Student: The target is the alpha subunit of prefoldin, a molecular chaperone, from a Micrarchaeota archaeon. Its site combines a helix face with neighboring strands and loops, and the binder is a helical minibinder of 64 residues.

Target, possibly a single domain of the protein: MKQEEILAHARMYSQQKQAVEKEVEKLSVSLMELRNSVKTVEELEENAGLVPIGGGAFVHADLHKEKVVIPIGSGYAKEYTPKDADKEISKRIELTENALKKMRGELGKIDEQMARLEKEYRALKKE

Starting binder: PTLEELVEKISSEDVKLFVRNVYQIFQAEEDKKKRKGLRASLMMHLTSQGVSPQLISEIVAKFQ

Folding the sequences together gives this model.
């Protein structure tokens, strides 16, 4: 393989790696949001809510914990009981965890290809 | 990190004040259900204010 071909492939894998890393970051943030959401649902208490009104002030609130509204796509949302909301959010957590595992596997494959190209480049320089 | 170190990472002074005020109430509250509700309210407000999910999780961990 010519030097210019090695460098071109290395540049391509570097760009691919950056794209996958950006997707991993987005999924990681989404996962943390989902985990915070399920914890919030689990910790809702009817007569123990606080609603901020500005300036560091807040009022006590009665929260209606019987229904949780979750987006389901295309601008639609569905009402869930807290138990069903927990199940739905937990399912989304699992799907996001699986997507992260897949993306990290892709990073590993890209790293292997870049390592192969580095060895080829070094071999050319010794010749 | 301390709670105050985490609070200082928040950009809004009103949000910092909210966290500090809720912490004072939480520390004085003995009822477990009310303590849970305070944590839930904290998480809801920080989420609505655009605080990063990682910072929210770290702050909430101090409310034990």
């Amino acid at each position: 393989m010519k030097q210019e071909e090695i460098l071109a492939h290395a540049r391509m894998y570097s760009q691919q790696k950056q794209a996958v890393e950006k997707e991993v970051e987005k999924l990681s943030v989404s996962l943390m949001e989902l985990r915070n959401s399920v914890k919030t649902v689990e910790e809702l208490e009817e007569n123990a809510g606080l609603v901020p009104i500005g300036g560091g002030a807040f009022v006590h609130a009665d929260l209606h914990k019987e229904k949780v509204v979750i987006p389901i796509g295309s601008g639609y949302a569905k009402e869930y009981t807290p138990k069903d909301a927990d199940k739905e959010i937990s399912k989304r957590i699992e799907l996001t965890e699986n997507a992260l595992k897949k993306m990290r596997g892709e990073l590993g494959k890209i790293d292997e290809q870049m390592a192969r190209l580095e060895k080829e480049y070094r071999a050319l320089k010794k010749e | 990190p301390t709670l105050e170190e985490l609070v200082e990472k928040i950009s809004s002074e009103d949000v910092k004040l909210f966290v500090r005020n809720v912490y004072q109430i939480f520390q004085a509250e003995e009822d477990k259900k009310k303590r849970k509700g305070l944590r839930a309210s904290l998480m809801m407000h920080l989420t609505s204010q655009g605080v990063s999910p990682q910072l929210i999780s770290e702050i909430v961990a101090k409310f034990q």

How do they fit together?

Tutor: The structures are computed rather than measured, so every effect on binding is a prediction too. Binder helix 2 rests F18, V22 and I25 against target F58. Helix 3 reaches target L50 and P52, while its R39 and K36 form salt bridges with target E43 and E45, respectively. In helix 4, P53 meets the target's helix. This design is the current lead until a mutant beats it.

Student: If we make P53R, do we lose affinity?

Tutor: Yes, predicted affinity falls. Binder P53 nestles among target V29, M32 and E33, and its backbone hydrogen-bonds to target N36. With arginine, the binder has no reliable placement. A compact ring probably suits this partly nonpolar patch better than a long, charged chain, so proline stays.

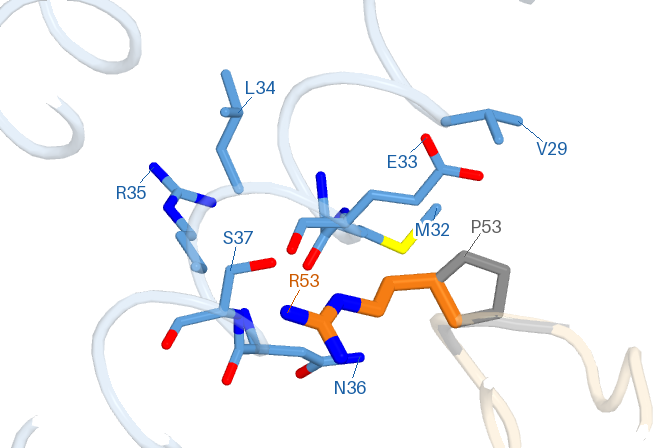
P53R laid onto the earlier design's pose, with the old side chain gray, the new one orange and target residues, including V29, M32, E33 and N36, blue. Here and below, any dashes link polar atoms that lie close in one sampled model; only those that persist from model to model count as bonds in the text.

Student: Statement: A40V+M43R would impair recognition of the target. True?

Tutor: Not true; recognition is predicted to improve. Both positions lie in binder helix 3. V40 keeps alanine's contacts with target E43 and L44 and adds target T40. Binder R43 still lies against target K39, gives up target T40 and forms a salt bridge with target E43. Binder M44 also loses target T40. Fuller packing and charge pairing could both help, though this mutant cannot separate them. It becomes the current lead.

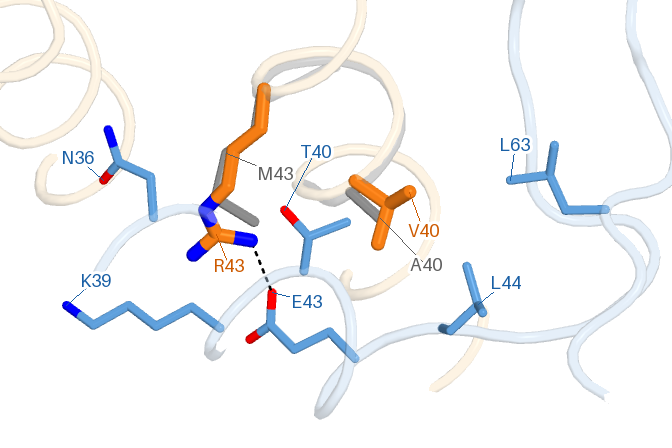
A40V+M43R beside target K39, T40, E43 and L44.

Student: Good or bad for binding: L17Y+V40H?

Tutor: Very bad, in the prediction. In the current lead, L17 of helix 2 touches target G56, and V40 fits against target T40, E43 and L44. The mutant cannot be placed with confidence. Histidine may be too large and polar for valine's niche, but tyrosine could share the blame. Neither is kept.

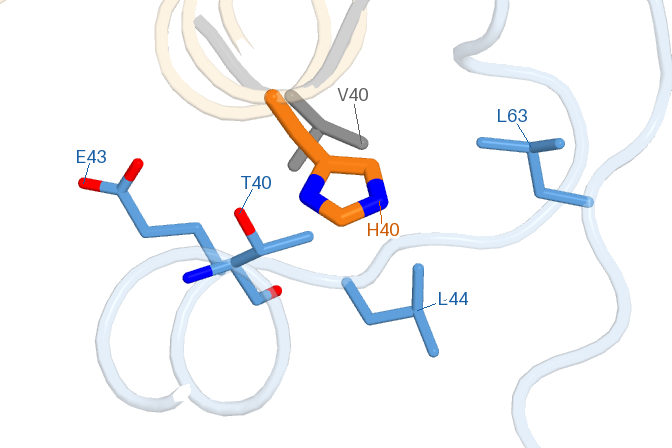
V40H laid onto the earlier design's pose, near target T40, E43, L44 and L63.

Student: If we make N21S+R43E, do we lose affinity?

Tutor: Yes, modelled affinity falls sharply, and no dependable complex emerges. Binder N21, in helix 2, hydrogen-bonds to the backbone of target G56 and touches target F58, which serine may be too short to do. R43E puts a negative charge where the binder had paired with the target's own negative E43. Either mutation could be responsible, and both are dropped.

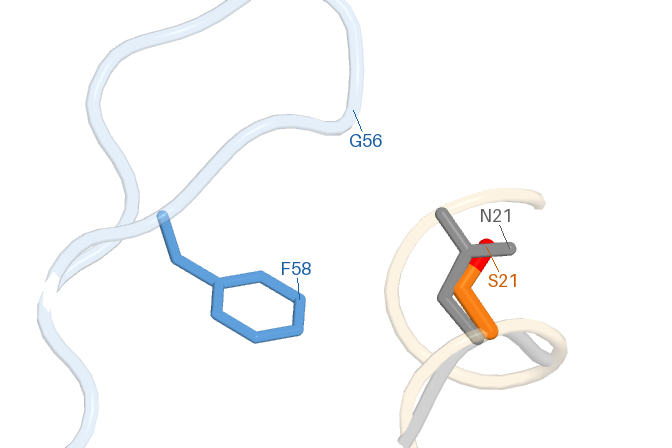
N21S superimposed on the earlier design's pose, with target G56 and F58.

Student: Statement: L17N would impair recognition of the target. True?

Tutor: Not true; predicted recognition stays about steady. Leucine's contact with target G56 disappears, and asparagine finds no lasting partner. Glycine offers no side chain to pack against, so that contact may be worth little. With no clear gain, the current lead keeps L17.

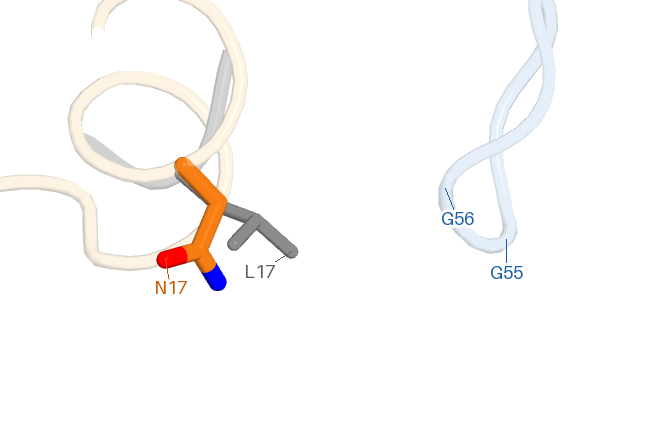
L17N next to target G55 and G56.

Student: Good or bad for binding: S57W?

Tutor: Good, with a large predicted gain. Serine, in binder helix 4, only grazes target N36. Tryptophan lies against target M32, R35 and K39, and binder I56 now contacts target N36. Arginine and lysine have long hydrocarbon stems beneath their charged tips, and together with methionine these probably make a good bed for a broad indole ring. S57W joins the current lead.

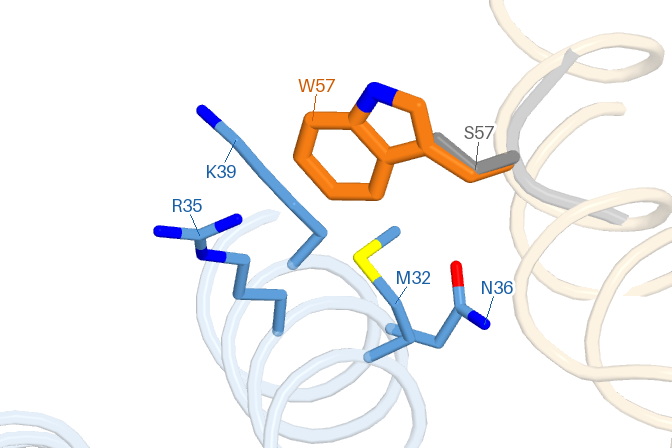
S57W with target M32, R35, N36 and K39.

Student: If we make A61S, do we lose affinity?

Tutor: No, computed affinity is essentially kept. Position 61 lies farther along binder helix 4, where neither alanine nor serine makes steady contact with the target. The added hydroxyl apparently has nothing to engage, and A61 stays.

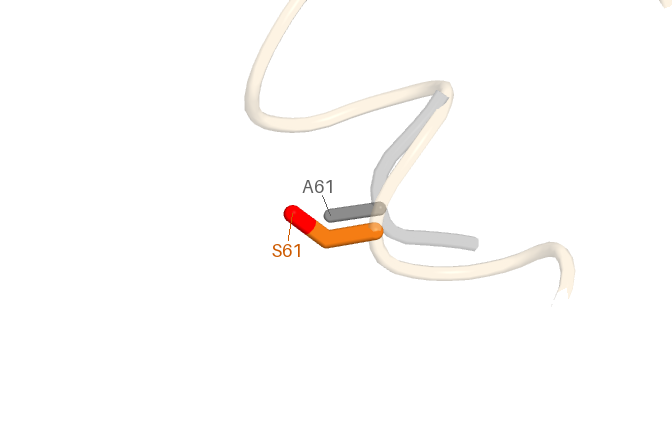
A61S, with no target residue close enough to be drawn.

Student: Statement: Q54R would impair recognition of the target. True?

Tutor: Not true; recognition is expected to hold roughly level. Glutamine, in binder helix 4, just brushes target M32, whereas arginine forms a salt bridge with target E25. An exposed charge pair may barely repay the cost of shedding water and ordering a flexible chain. The current lead retains Q54.

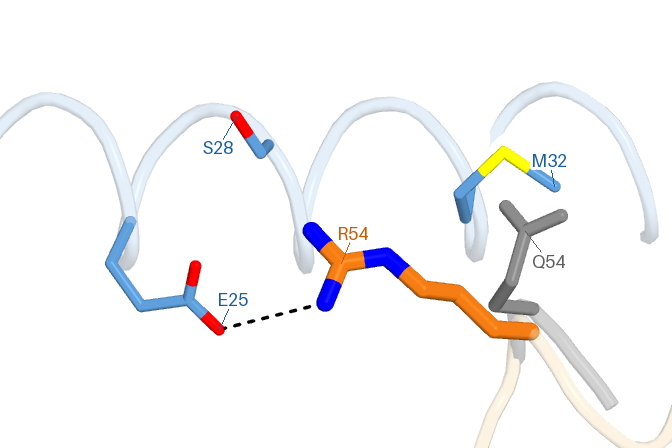
Q54R near target E25, S28 and M32.

Student: Good or bad for binding: R43K?

Tutor: Bad, by a wide predicted margin. Binder R43 runs along target N36 and K39 and pairs with target E43. Lysine preserves the charge, yet the binder's placement becomes uncertain. This suggests that arginine's longer reach, or its flat group of hydrogen-bond donors, matters beyond charge alone. R43 stays.

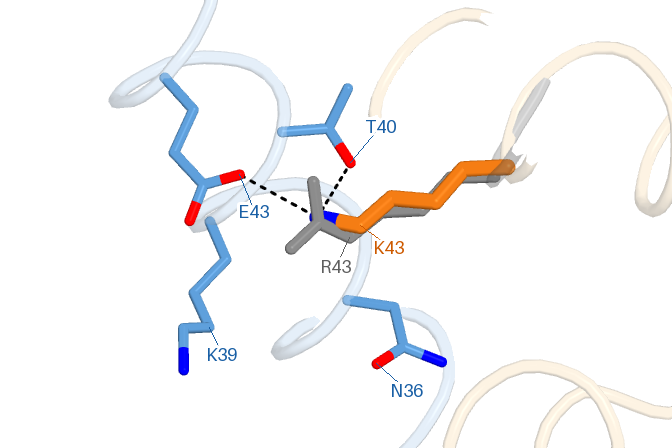
R43K with target N36, K39, T40 and E43.

Student: If we make H45I, do we lose affinity?

Tutor: Yes, affinity is predicted to fall. Histidine, in binder helix 3, rests on target P52, while isoleucine contacts target F58 instead. Binder helix 2 also loses contacts: L17 with target G56, F18 with target P52 and N21 with target F58. The flat ring seems to suit the proline and the surrounding packing better than a branched chain does, so H45 remains.

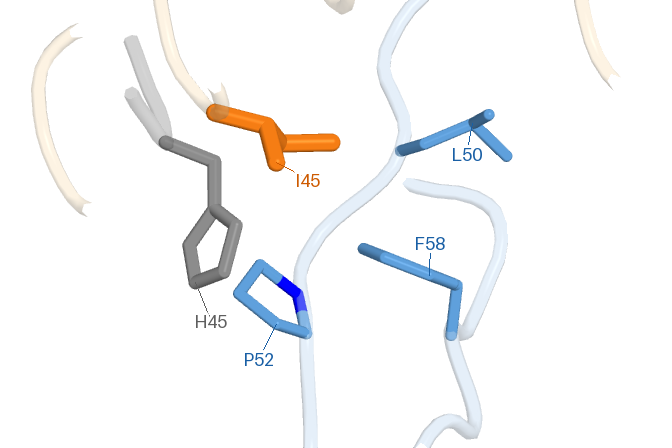
H45I beside target L50, P52 and F58.

Student: Statement: K36H would impair recognition of the target. True?

Tutor: True, modelled recognition is impaired. Lysine, in binder helix 3, lies along target E43 and E45 and forms a salt bridge with the latter. Histidine touches only target E43, and binder L17 and N21 lose their packing against target G56 and F58, respectively. Being shorter and mostly uncharged, histidine is probably a poor partner for this acidic patch. We keep K36.

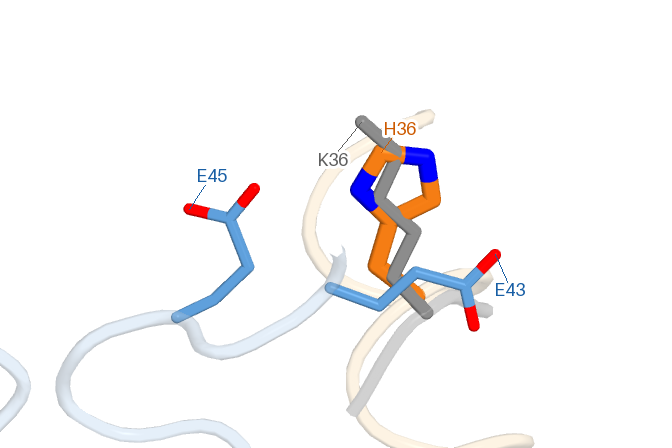
K36H with target E43 and E45.

Student: Good or bad for binding: L17Q?

Tutor: Neither good nor bad, by prediction. Like asparagine, glutamine gives up the contact with target G56 and makes no steady replacement. Both polar substitutions are tolerated, which strengthens the inference that this leucine contributes little. The current lead is unchanged.

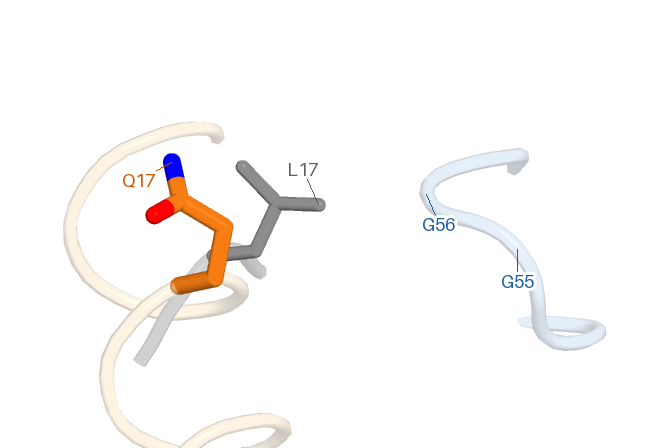
L17Q next to target G55 and G56.

Student: If we go back to alanine with V40A, do we lose affinity?

Tutor: Yes, expected affinity falls. Alanine still touches target E43 and L44 but misses target T40, which binder M44 picks up. Binder K36 loses its packing and salt bridge with target E45, and binder N21 loses target F58. This reversal isolates valine from the earlier pair and supports a contribution of its own, perhaps because its extra methyl groups seat helix 3 more snugly. V40 stays.

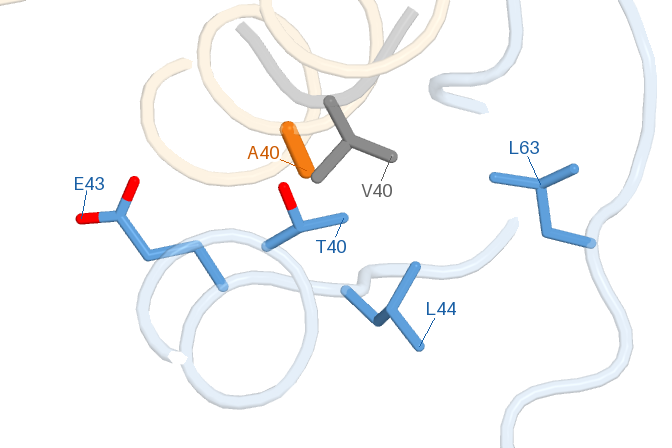
V40A among target T40, E43, L44 and L63.

Student: Statement: P53L would impair recognition of the target. True?

Tutor: True, predicted recognition is severely impaired. Proline's fit against target V29, M32 and E33, with its backbone bond to target N36, gives way to an unreliable placement. Since nonpolar leucine and charged arginine both do worse, proline's shape or its restraint on the backbone may be what counts. The current lead keeps it.

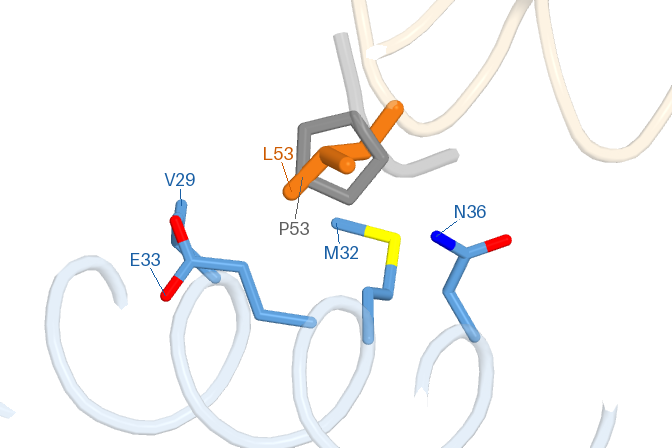
P53L with target V29, M32, E33 and N36.

Student: Good or bad for binding: L38K?

Tutor: Good, according to the prediction. Leucine, in binder helix 3, sits against target L50, whereas lysine only skims target A48 and L50. Binder V22 gains contact with target L50, and binder N21 loses contact with target F58. The helices may settle a little differently, but the contacts do not clearly explain the gain. L38K enters the current lead.

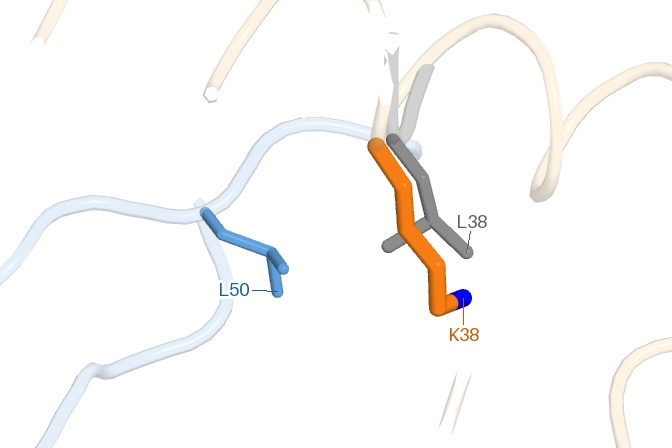
L38K beside target L50.

Student: If we make H45Y+I56M, do we lose affinity?

Tutor: Yes, computed affinity drops steeply. In the current lead, H45 meets target P52 and I56 meets target N36; the mutant has no trustworthy bound arrangement. Tyrosine could crowd the proline, or flexible methionine could pack less neatly than isoleucine. Their effects cannot be separated here, and neither is carried forward.

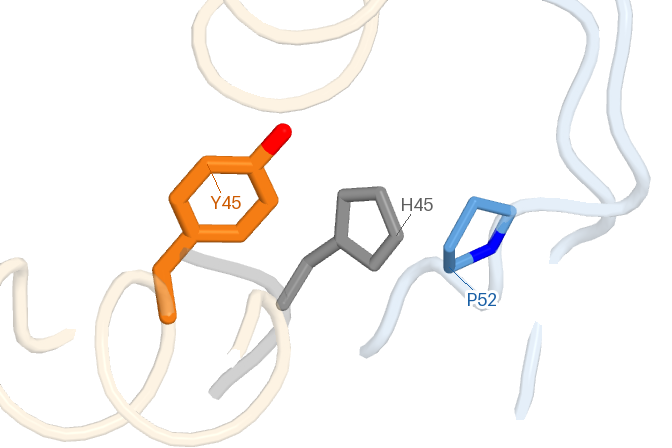
H45Y laid onto the earlier design's pose, beside target P52.

Student: Statement: Q54W would impair recognition of the target. True?

Tutor: True, and the predicted loss is large. Glutamine makes only glancing contact with target M32, yet tryptophan leaves the binder without a convincing placement. Its bulk might disturb the fit of neighboring binder P53, though the contacts do not establish that. Q54 stays.

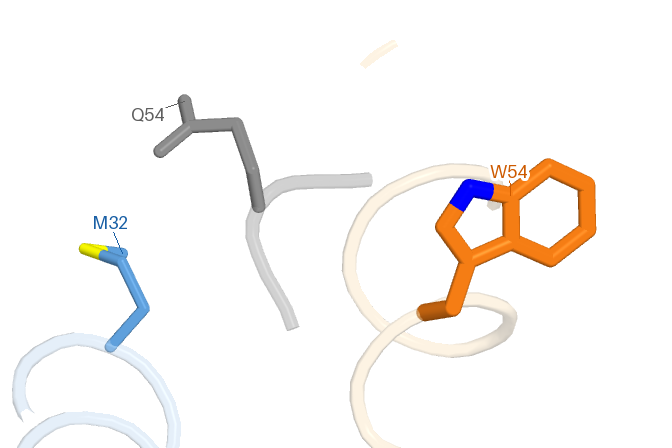
Q54W superimposed on the earlier design's pose, near target M32.

Student: Good or bad for binding: L17M+G37N?

Tutor: Very bad, as modelled. Binder L17 now only brushes target G55 and G56, and methionine makes fuller contact with the latter. Binder G37, in helix 3, scarcely meets target A48 and G49; asparagine hydrogen-bonds to the backbones of target E45 and N47 and touches target E45 and L63. Meanwhile, binder M44 loses target L63. Added contacts evidently need not help. A side chain at 37 may hinder the helix's close approach, but neither mutation is tested alone, and both are left out.

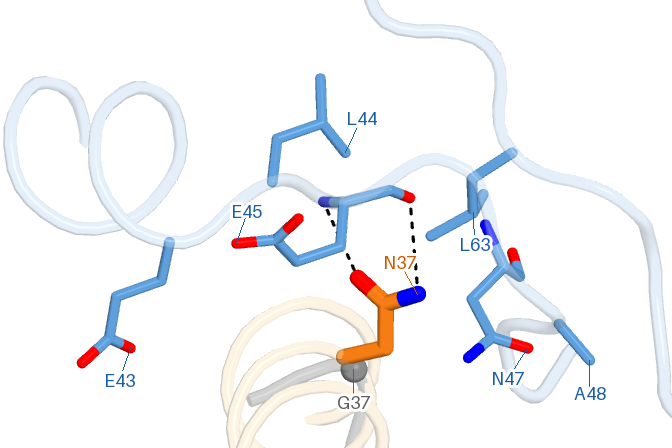
G37N with target E45, N47, A48 and L63.

Student: If we make Q54R on the current lead as it now stands, do we lose affinity?

Tutor: Yes, this time predicted affinity falls a long way. Glutamine's light touch on target M32 is replaced by no dependable arrangement at all. The same mutation was about neutral before, and the only difference in the background is L38K. The contacts do not explain the discrepancy, so tolerance in one design should not be assumed in another. Q54 is retained.

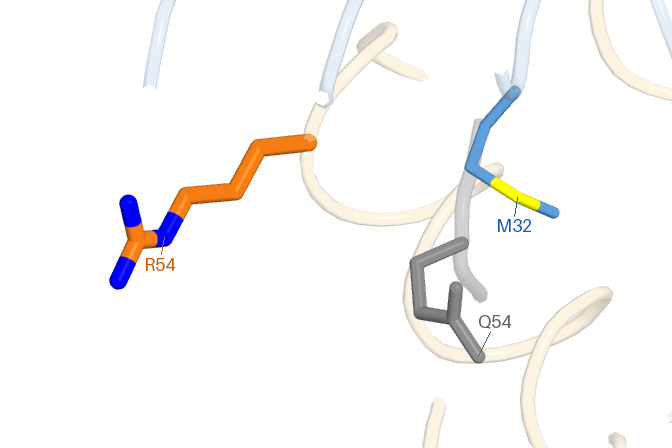
Q54R laid onto the earlier design's pose, near target M32.

Student: Which design comes out best overall?

Tutor: The one carrying L38K+A40V+M43R+S57W. It is predicted to bind far better than the start, and its interface is modelled with confidence.

Final binder: PTLEELVEKISSEDVKLFVRNVYQIFQAEEDKKKRKGKRVSLRMHLTSQGVSPQLIWEIVAKFQ

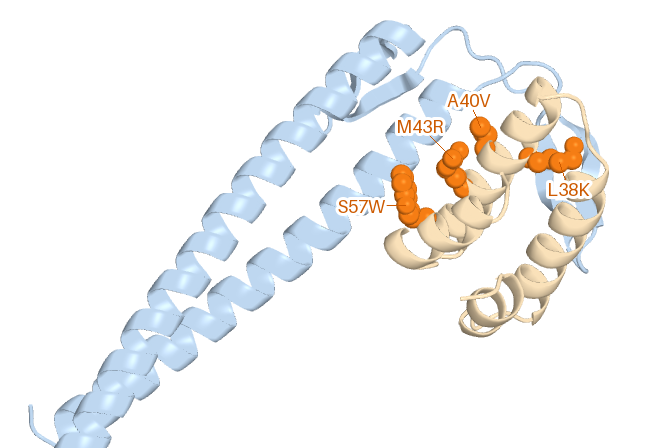
The whole final complex, with the target pale blue, the binder pale orange and the side chains that differ from the start shown as orange spheres.

Student: So what does this target want from a binder?

Tutor: Along the target's helix, the predictions favor proline at binder position 53, against target V29, M32 and E33, and a broad tryptophan at 57, across target M32, R35 and K39. Binder helix 3 does best with valine at 40 beside target T40 and L44, arginine at 43 for target E43, lysine at 36 for target E45, and histidine at 45 on target P52. Lysine is favored over leucine at binder position 38, for unclear reasons.

In the modelled complex, binder F18, V22 and I25 provide nonpolar cover for target F58, binder R39 pairs with target E43, and binder D14, N21 and S41 hydrogen-bond to the target's backbone, though none of these is tested alone. Binder positions 17 and 61 tolerate the polar replacements tried singly.

The predictions argue against replacing binder P53, shrinking V40, or swapping K36 for histidine, H45 for isoleucine or R43 even for lysine. Large side chains at binder position 54 are risky, and enlarging 37 or going beyond valine at 40 deserves caution, although that evidence comes from paired mutations. Overall, they favor side chains whose shape and reach fit the local surface, since a matching charge or an extra contact is not enough by itself.